Nanobody variants against a Pseudovibrio PilZ domain protein

Target, the PilZ domain protein: MIPRPKLLEIENRDFKRHACHWPVVLLTDNFNRSCVIEDISNGGCRLLINTGKLVSGDTVKIQVPTRKLSFSGKVVWLHCEEAGIKFTSKPAKL

Starting nanobody (VHH), the binder: QVQLQESGGGLVQPGGSLRLSCAASGTVDEFNSMGWYRQAPGKERELVASINSYIPPDYAESVEGRFTISRDNVKNTLYLQMNSLKPEDTAMYYCRDRDSGSWGQGTQVTVSS

Folding the sequences together gives this model.
């Protein structure tokens, strides 16, 4: 078995997850939806959200009013009332 | 478009301390995710510490409690405070802007008696 490339292992270690409970608003081209970030890493987050009308691959923004931040990302998975988001850029000021 | 310049490396005895600096310029601000990496001869480059604007810093297990990453967003400068240095900390230390993928040139840290 050939080991994974060293650089890929370094990048994988950069994505530790931190539990949190941040009230946020998910925005799409078609609708806005209040939800909660339940954990977050440098590369993404997990939402507690009504997943109706969301589809894997959707481009979204996540506004975090209490922190004055906005994230841009894509939906990478959906399961029951949870969604996984991969961030596509660094955050911006809200 | 991001340029990084490390400094502060040197020769130090075991138990000593060093503070590394990384001056960042170009399209970089407080929201960039930044990190310190190191590479010892014959070994893989490894993440030492990382910082961003919205979660607590992450540290490699081997340095936790001894190293502290921080940054000055006014100066766009990243720091690594290294305390209780050990010979196994000997390596070339690199600064990285993780959003652009840019690396600095590195600064050597040598810990020996």
């Amino acid at each position: 078995m050939i080991p994974r490339p060293k650089l890929l292992e370094i990048e994988n270690r950069d994505f530790k997850r931190h539990a949190c409970h941040w009230p946020v608003v998910l925005l799409t081209d078609n609708f806005n939806r209040s939800c909660v970030i339940e954990d977050i890493s440098n590369g993404g987050c997990r939402l507690l959200i009504n997943t109706g009308k969301l589809v894997s691959g959707d481009t979204v923004k996540i506004q975090v009013p209490t922190r004055k931040l906005s994230f841009s990302g894509k939906v990478v998975w959906l399961h029951c009332e949870e969604a996984g988001i991969k961030f596509t850029s660094k955050p911006a000021k809200l | 478009q991001v340029q990084l310049q490390e400094s502060g490396g040197g020769l130090v005895q075991p138990g000593g301390s060093l503070r590394l600096s990384c001056a960042a310029s170009g399209t970089v601000d407080e929201f960039n995710s930044m990190g310190w990496y190191r590479q010892a001869p014959g070994k893989e480059r490894e993440l030492v510490a990382s910082i961003n604007s919205y979660i607590p810093p992450d540290y490699a297990e081997s340095v936790e409690g001894r190293f502290t990453i921080s940054r000055d967003n006014v100066k766009n400068t990243l720091y690594l405070q290294m305390n209780s240095l050990k010979p196994e900390d000997t390596a070339m230390y690199y600064c990285r802007d993780r959003d652009s993928g840019s690396w600095g040139q590195g600064t050597q840290v040598t810990v020996s008696s």

The site included a hydrophobic patch of target I40, L69, F71, F87 and P91, with K90 nearby, and a more polar region around target D14, K16, H18, S41 and N42. The binder met it mainly through CDR1 and CDR2. Residues are numbered sequentially along each chain, not by an antibody scheme. All structures and binding outcomes were computed, and none was measured.

1. P56Y changed a CDR2 proline that rested against target H18. The binder bearing it was predicted to fall far short of the starting design, and no reliable pose emerged. Proline restricts the backbone, so the mutation may have loosened the loop while adding a ring too bulky for the space. P56 was kept.

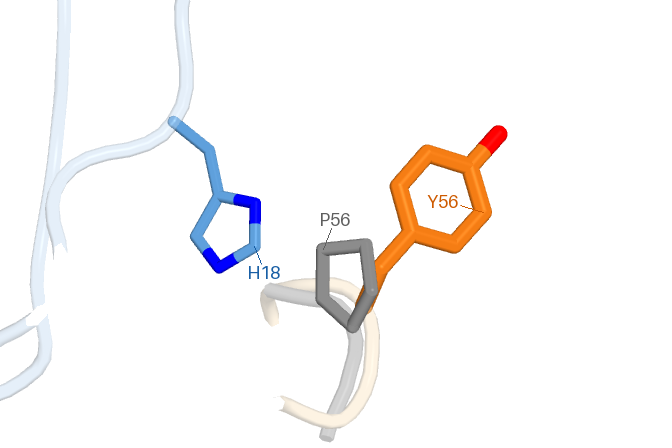
P56Y beside target H18, with the old side chain in gray, the new one in orange and target residues in blue. Each close-up shows one of several predicted models, with close polar atoms joined by dashes; the text follows the consensus of the predictions, so the two can differ.

2. T27G+Y54F+R98N changed all three CDRs. T27 had no steady contact, Y54 lay against target I40, F71, F87 and P91 and hydrogen-bonded to the S41 and N42 backbone, and R98 held target D14 by a salt bridge and a backbone hydrogen bond. In the modelled complex, the variant bound more favorably than the starting design. F54 kept the hydrophobic contacts without the hydrogen bonds, G27 grazed target K90, and N98 brushed target F15. The lost polar bonds seemed dispensable, but this variant could not show which mutation helped. All three were carried forward.

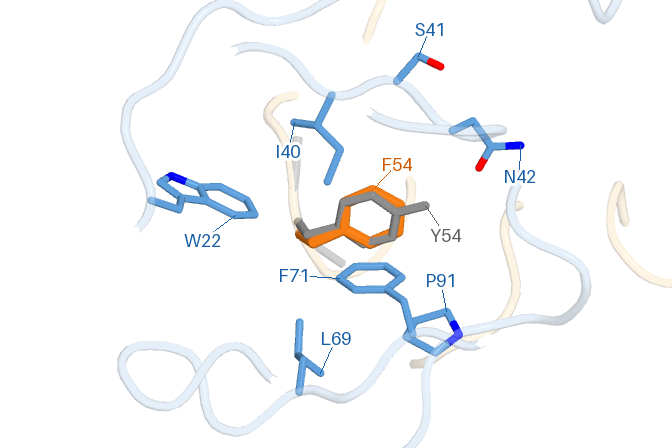
Y54F among target residues including I40, N42, F71 and P91.

3. S100E replaced a CDR3 serine with no steady target contact. Modelled with the target, the variant seemed a much weaker binder than the best design so far and found no dependable pose. The contacts did not explain this, although a second acid next to binder D99 might have disturbed the loop. S100 stayed.

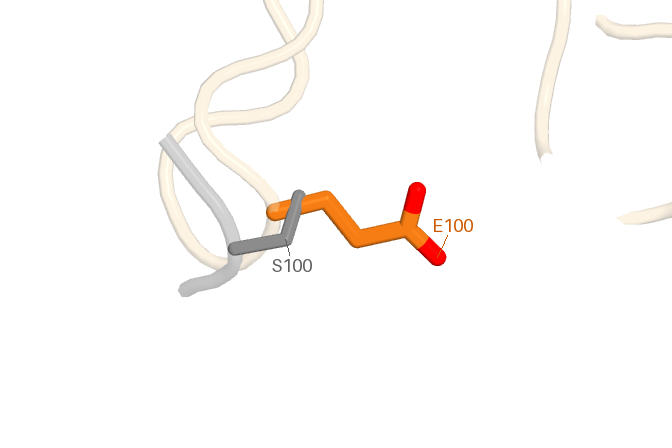
S100E, with no target residue close enough to be drawn.

4. D29Q altered the CDR1 aspartate that formed a salt bridge with target K90. The prediction was a large impairment relative to the best design so far, with the binder's placement left uncertain. Glutamine can hydrogen-bond but has no charge, which suggested that the attraction to the lysine helped anchor CDR1. D29 was retained.

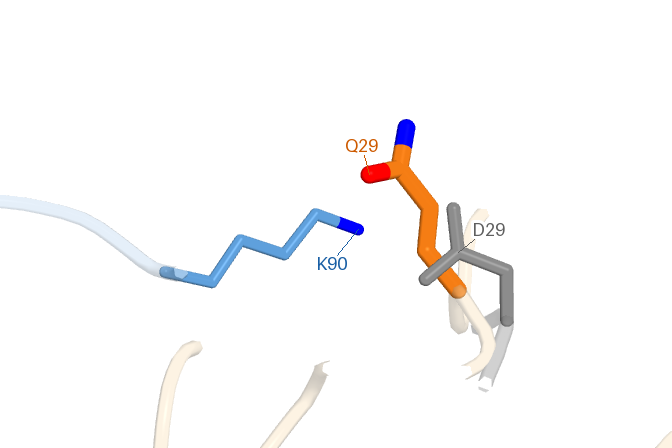
D29Q near target K90, laid onto the earlier design's pose.

5. F54D exchanged the CDR2 ring that contacted target I40, S41, N42, F71, F87 and P91. With it, the computed association deteriorated sharply from that of the best design so far, and no credible complex formed. A short carboxylate would leave the hydrophobic patch largely uncovered and be costly to strip of water. F54 remained.

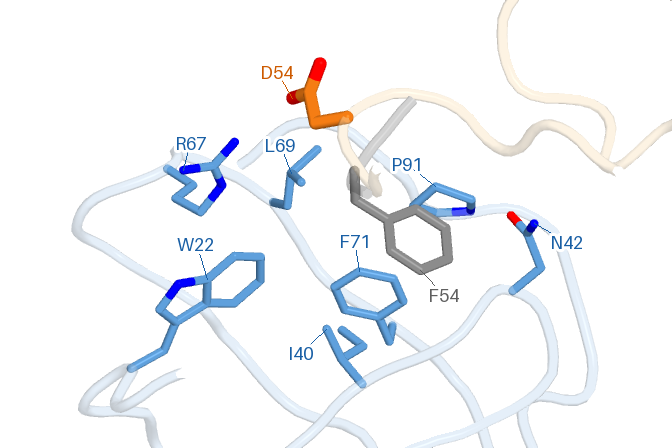
F54D among target residues including I40, L69, F71 and P91.

6. F31Y added a hydroxyl to the CDR1 ring lying against target L69, P91 and K93. The binder bearing it was predicted to outperform the best design so far. Y31 stayed on target L69 and P91, though not K93, and binder D99 regained a contact with target K90. No new hydrogen bond accounted for the gain, but tyrosine may have suited a partly exposed spot at the edge of the patch. Y31 was carried forward.

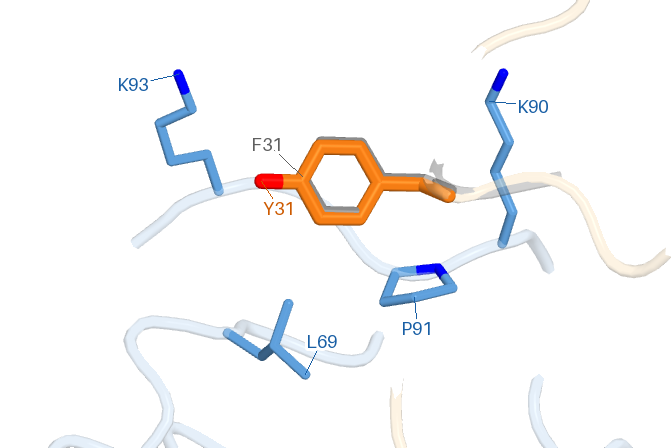
F31Y beside target L69, K90, P91 and K93.

7. D58F replaced a CDR2 aspartate that touched target K16 and hydrogen-bonded to its backbone. In the modelled complex, the variant bound far less favorably than the best design so far. F58 leaned on target D14 instead, and binder L47 and S50 lost their contacts with target F15. The ring could not supply the hydrogen bond and probably disturbed the fit of this target loop. The mutation was dropped.

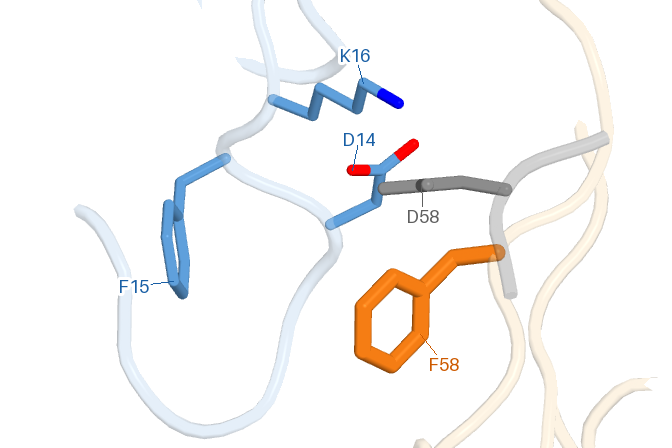
D58F beside target D14, F15 and K16.

8. Y31E changed the CDR1 tyrosine resting on target L69 and P91. As modelled, the variant appeared to be a far weaker binder than the best design so far, with no trustworthy pose. Although target lysines were nearby, a carboxylate probably could not replace the flat surface that phenylalanine and tyrosine had offered to leucine and proline. Y31 stayed.

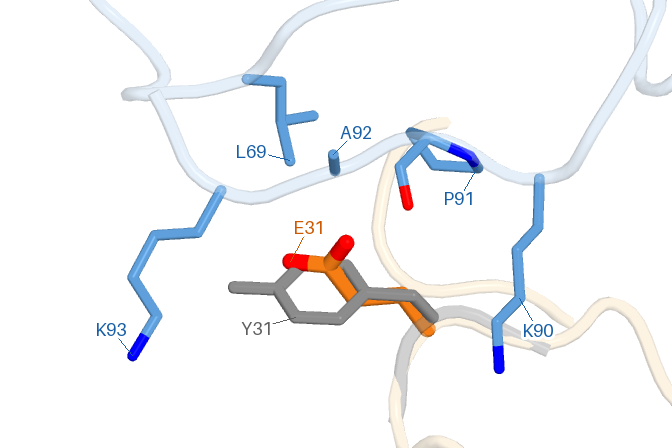
Y31E near target L69, K90, P91 and K93, laid onto the earlier design's pose.

9. I55R replaced the CDR2 isoleucine set against target H18 and S41. A large impairment was predicted relative to the best design so far, and the binder had no well-defined position. A long, charged side chain may have been hard to accommodate in this close contact, particularly with target K16 in the same region. I55 was kept.

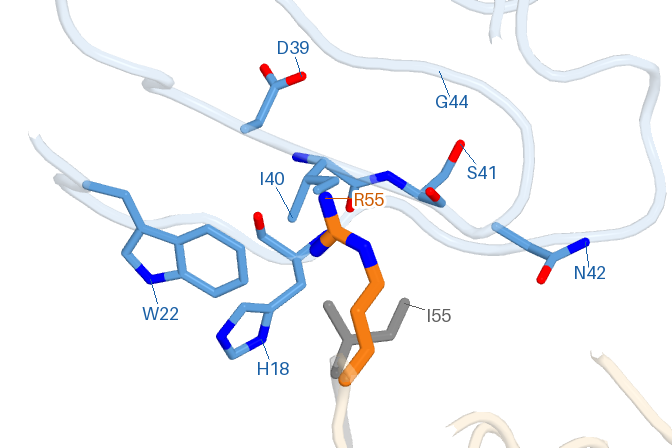
I55R near target H18, S41 and N42, laid onto the earlier design's pose.

10. F54W enlarged the CDR2 ring that sat against target I40, N42, F71, F87 and P91. With it, the computed association deteriorated from that of the best design so far. W54 hydrogen-bonded to the backbone of target S41 and kept the other contacts except F87. The larger ring probably seated less well, and the added bond did not compensate. F54 remained.

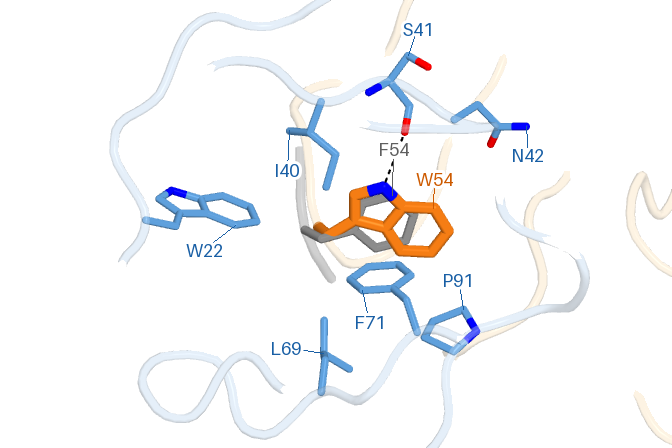
F54W among target residues including I40, S41, F71 and P91.

11. F54Y restored the starting residue in place of the phenylalanine on target I40, N42, F71, F87 and P91. The binder bearing it was predicted to underperform the best design so far. Y54 recovered its hydrogen bonds to the target S41 and N42 backbone and reached W22 and L69 but, like tryptophan, missed F87. The hydroxyl may have shifted the ring or cost more to desolvate than its bonds repaid. This isolated reversal suggested that Y54F had contributed to the gain in variant 2, and F54 was retained.

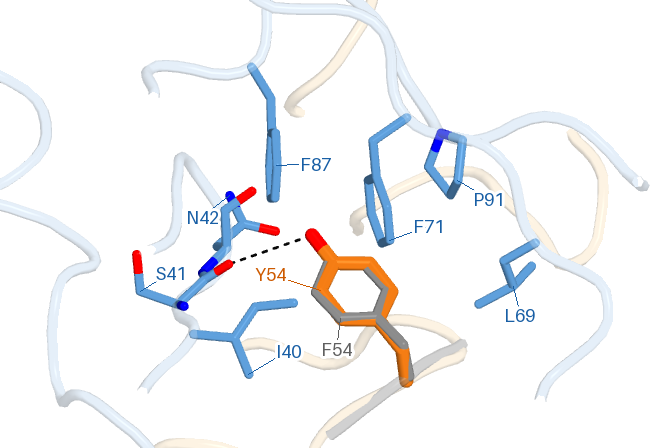
F54Y among target residues including I40, S41, N42, F71 and F87.

12. Y31I substituted a branched aliphatic side chain for the CDR1 ring on target L69 and P91. In simulation, the variant bound much less favorably than the best design so far and gave no reliable pose. Together with Y31E, this implied that the position needed the reach and flat face of a ring, and that hydrophobicity alone was insufficient. Y31 was kept.

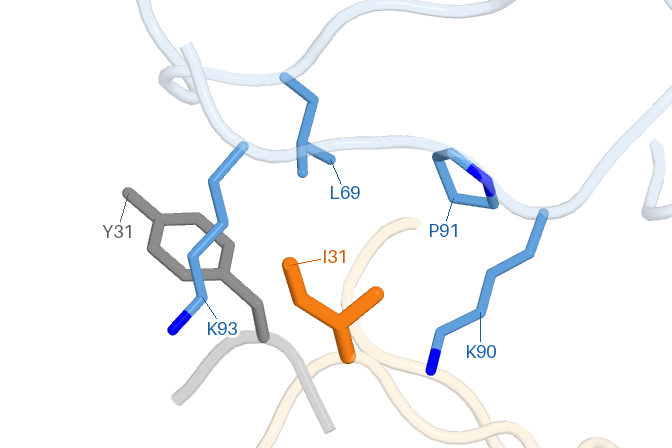
Y31I beside target L69, K90, P91 and K93.

13. F54I+I55Y+N98Y changed the CDR2 ring on the hydrophobic patch, its neighbor on target H18 and S41, and the CDR3 asparagine then touching target F15. The modelled variant seemed a weaker binder than the best design so far. I54 contacted target W22, I40, F71 and P91 but not F87. Y55 kept the old contacts and hydrogen-bonded to the target K16 and N42 backbone, while Y98 stayed on F15. The pose shifted: binder Y37 and L47 engaged target D14, L47 left F15, and binder N52 lost its hydrogen bond to target N42. The new contacts apparently did not offset those lost, though no single mutation could be blamed. None was kept.

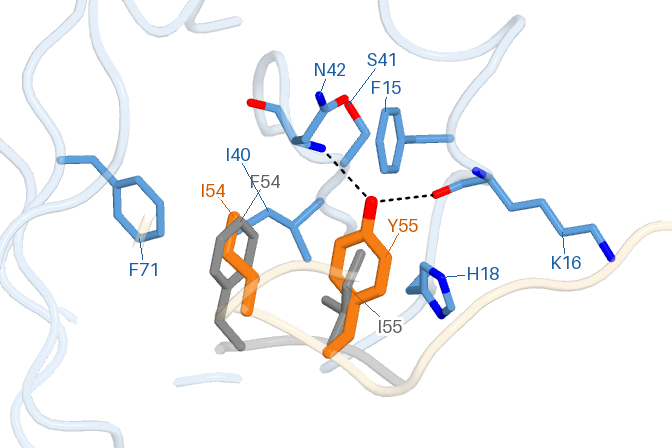
F54I+I55Y near target residues including K16, H18, I40, N42 and F71.

14. Y31F+F54R+D99F altered the CDR1 ring on target L69 and P91, the CDR2 ring on the hydrophobic patch, and the CDR3 aspartate touching target K90. The predicted result was a large impairment relative to the best design so far, without a dependable pose. F31 had been compatible with a pose earlier, so the charge introduced at 54 and the acid removed at 99 were likelier causes, but their effects were not separated. All three were discarded.

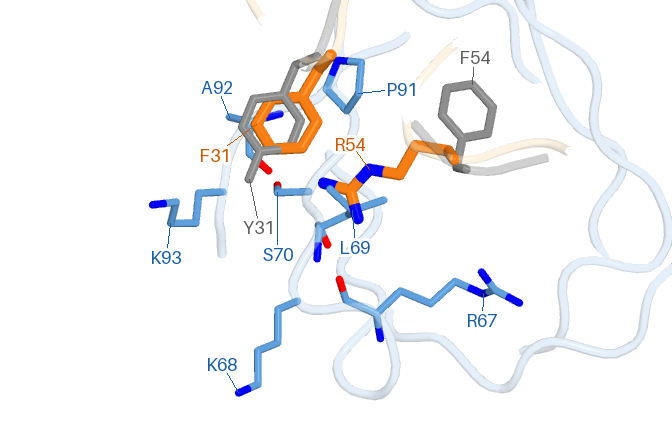
Y31F+F54R near target R67, L69, P91 and K93, laid onto the earlier design's pose.

15. F54L put leucine in place of the CDR2 ring contacting target I40, N42, F71, F87 and P91. With it, the computed association fell far below that of the best design so far, and the pose became uncertain. Leucine may have been too small to span the patch as phenylalanine did. Isoleucine had retained a pose here, but only alongside other mutations and with weaker predicted binding. F54 stayed.

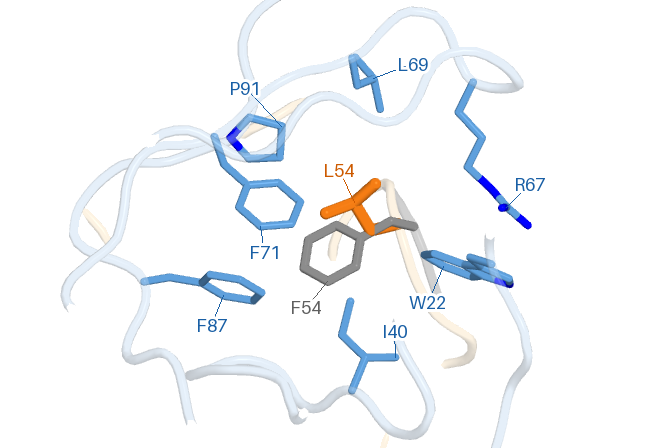
F54L among target residues including I40, F71, F87 and P91.

16. D58Q changed the CDR2 aspartate that touched target K16 and hydrogen-bonded to its backbone. The binder bearing it was predicted to outperform the best design so far. Q58 hydrogen-bonded to the backbone of target D14 and K16 and lay against F15 and K16, while binder L47 gained contact with target D14. The longer amide can both donate and accept hydrogen bonds, which probably suited the exposed backbone, and it removed a negative charge near target D14. Q58 was carried forward.

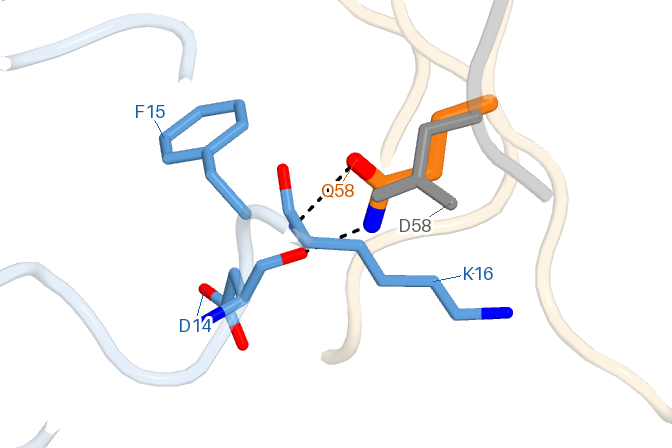
D58Q beside target D14, F15 and K16.

17. Q58L replaced the glutamine that hydrogen-bonded to the target D14 and K16 backbone and touched F15 and K16. In the modelled complex, the variant bound far less favorably than the best design so far, and no credible pose was found. Leucine is similar in size but nonpolar, so this result, like D58F, pointed to a need for backbone hydrogen bonding. Q58 was retained.

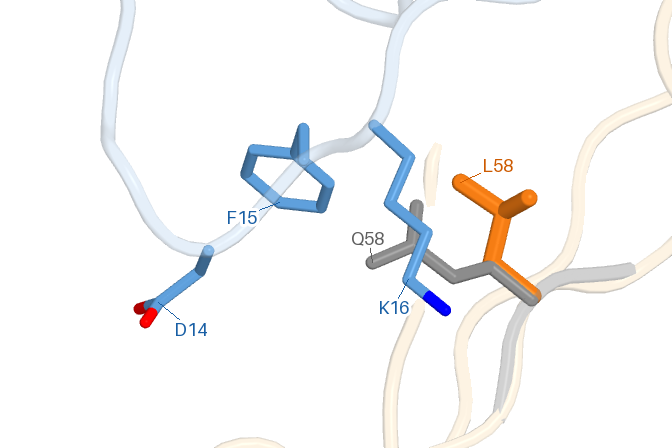
Q58L near target D14, F15 and K16, laid onto the earlier design's pose.

18. N98E changed a CDR3 asparagine that only grazed target F15 and N42. As modelled, the variant seemed a much weaker binder than the best design so far and lacked a reliable pose. Such light contacts did not explain the loss. Arginine here had once paired with target D14, so glutamate may have been repelled, whereas arginine, asparagine and tyrosine had all allowed a pose. N98 stayed.

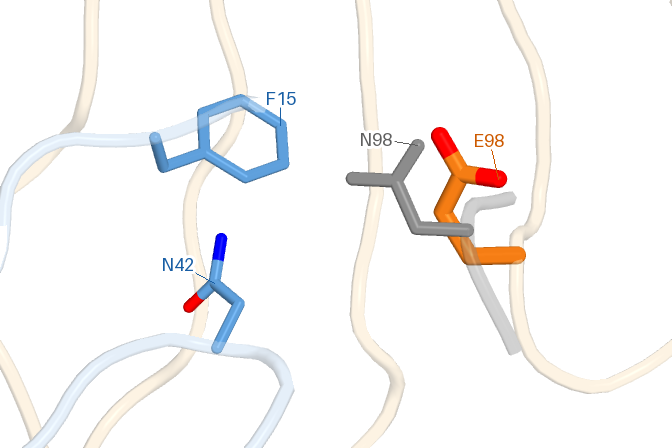
N98E beside target F15 and N42.

19. D29R reversed the charge of the CDR1 aspartate paired with target K90. A large impairment was predicted relative to the best design so far, with no well-defined complex. Arginine would face a like charge on the lysine. Since neutral glutamine had also fared poorly, losing the salt bridge was probably damaging even without repulsion. D29 was kept.

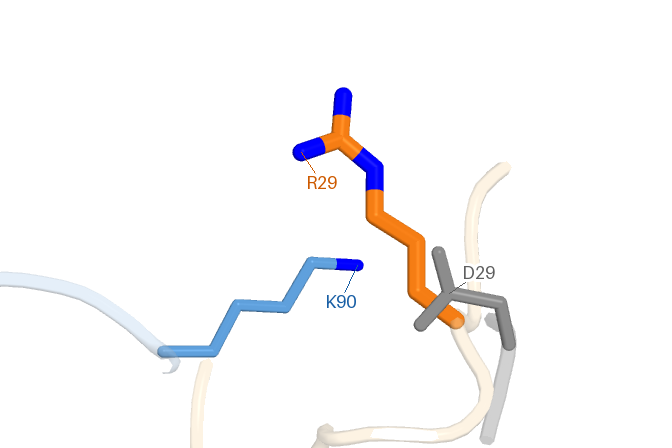
D29R near target K90, laid onto the earlier design's pose.

The best design overall was variant 16, carrying T27G+F31Y+Y54F+D58Q+R98N. It was predicted to bind far better than the starting design, and its interface was modelled with confidence.

Final sequence: QVQLQESGGGLVQPGGSLRLSCAASGGVDEYNSMGWYRQAPGKERELVASINSFIPPQYAESVEGRFTISRDNVKNTLYLQMNSLKPEDTAMYYCRDNDSGSWGQGTQVTVSS

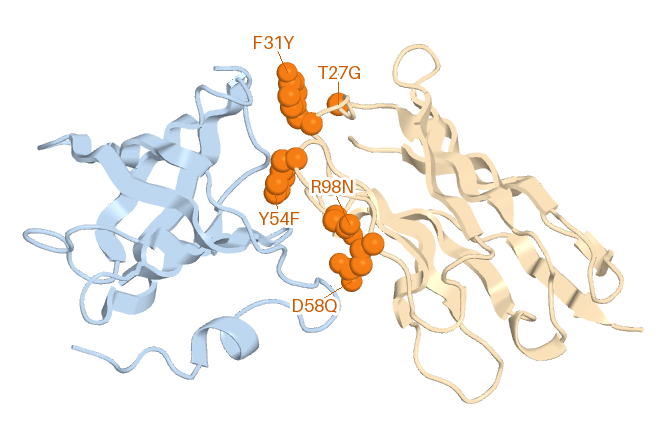
The whole final complex, with the target in pale blue, the binder in pale orange and side chains that differ from the start as orange spheres.

For this target, the predictions favored aromatic rings on the hydrophobic patch with polar anchors on either side. Binder position 54 did best as phenylalanine against target I40, F71, F87 and P91, ahead of tyrosine and tryptophan despite their hydrogen bonds. Position 31 favored a ring, preferably tyrosine, on target L69 and P91. Position 29 favored aspartate for its salt bridge to target K90, a lysine also contacted by binder G27, N32 and D99. Position 58 favored glutamine, a polar side chain able to reach the target D14 and K16 backbone. Binder I55 and P56 covered target H18, and binder S33 and N52, never varied, hydrogen-bonded to target N42.

The predictions argued against charged or aliphatic replacements for the rings at 31 and 54, loss of the acid at 29, and nonpolar residues at 58. They also disfavored arginine at 55, tyrosine at 56, and glutamate at 98 or 100, even though those last positions made little or no contact with the target.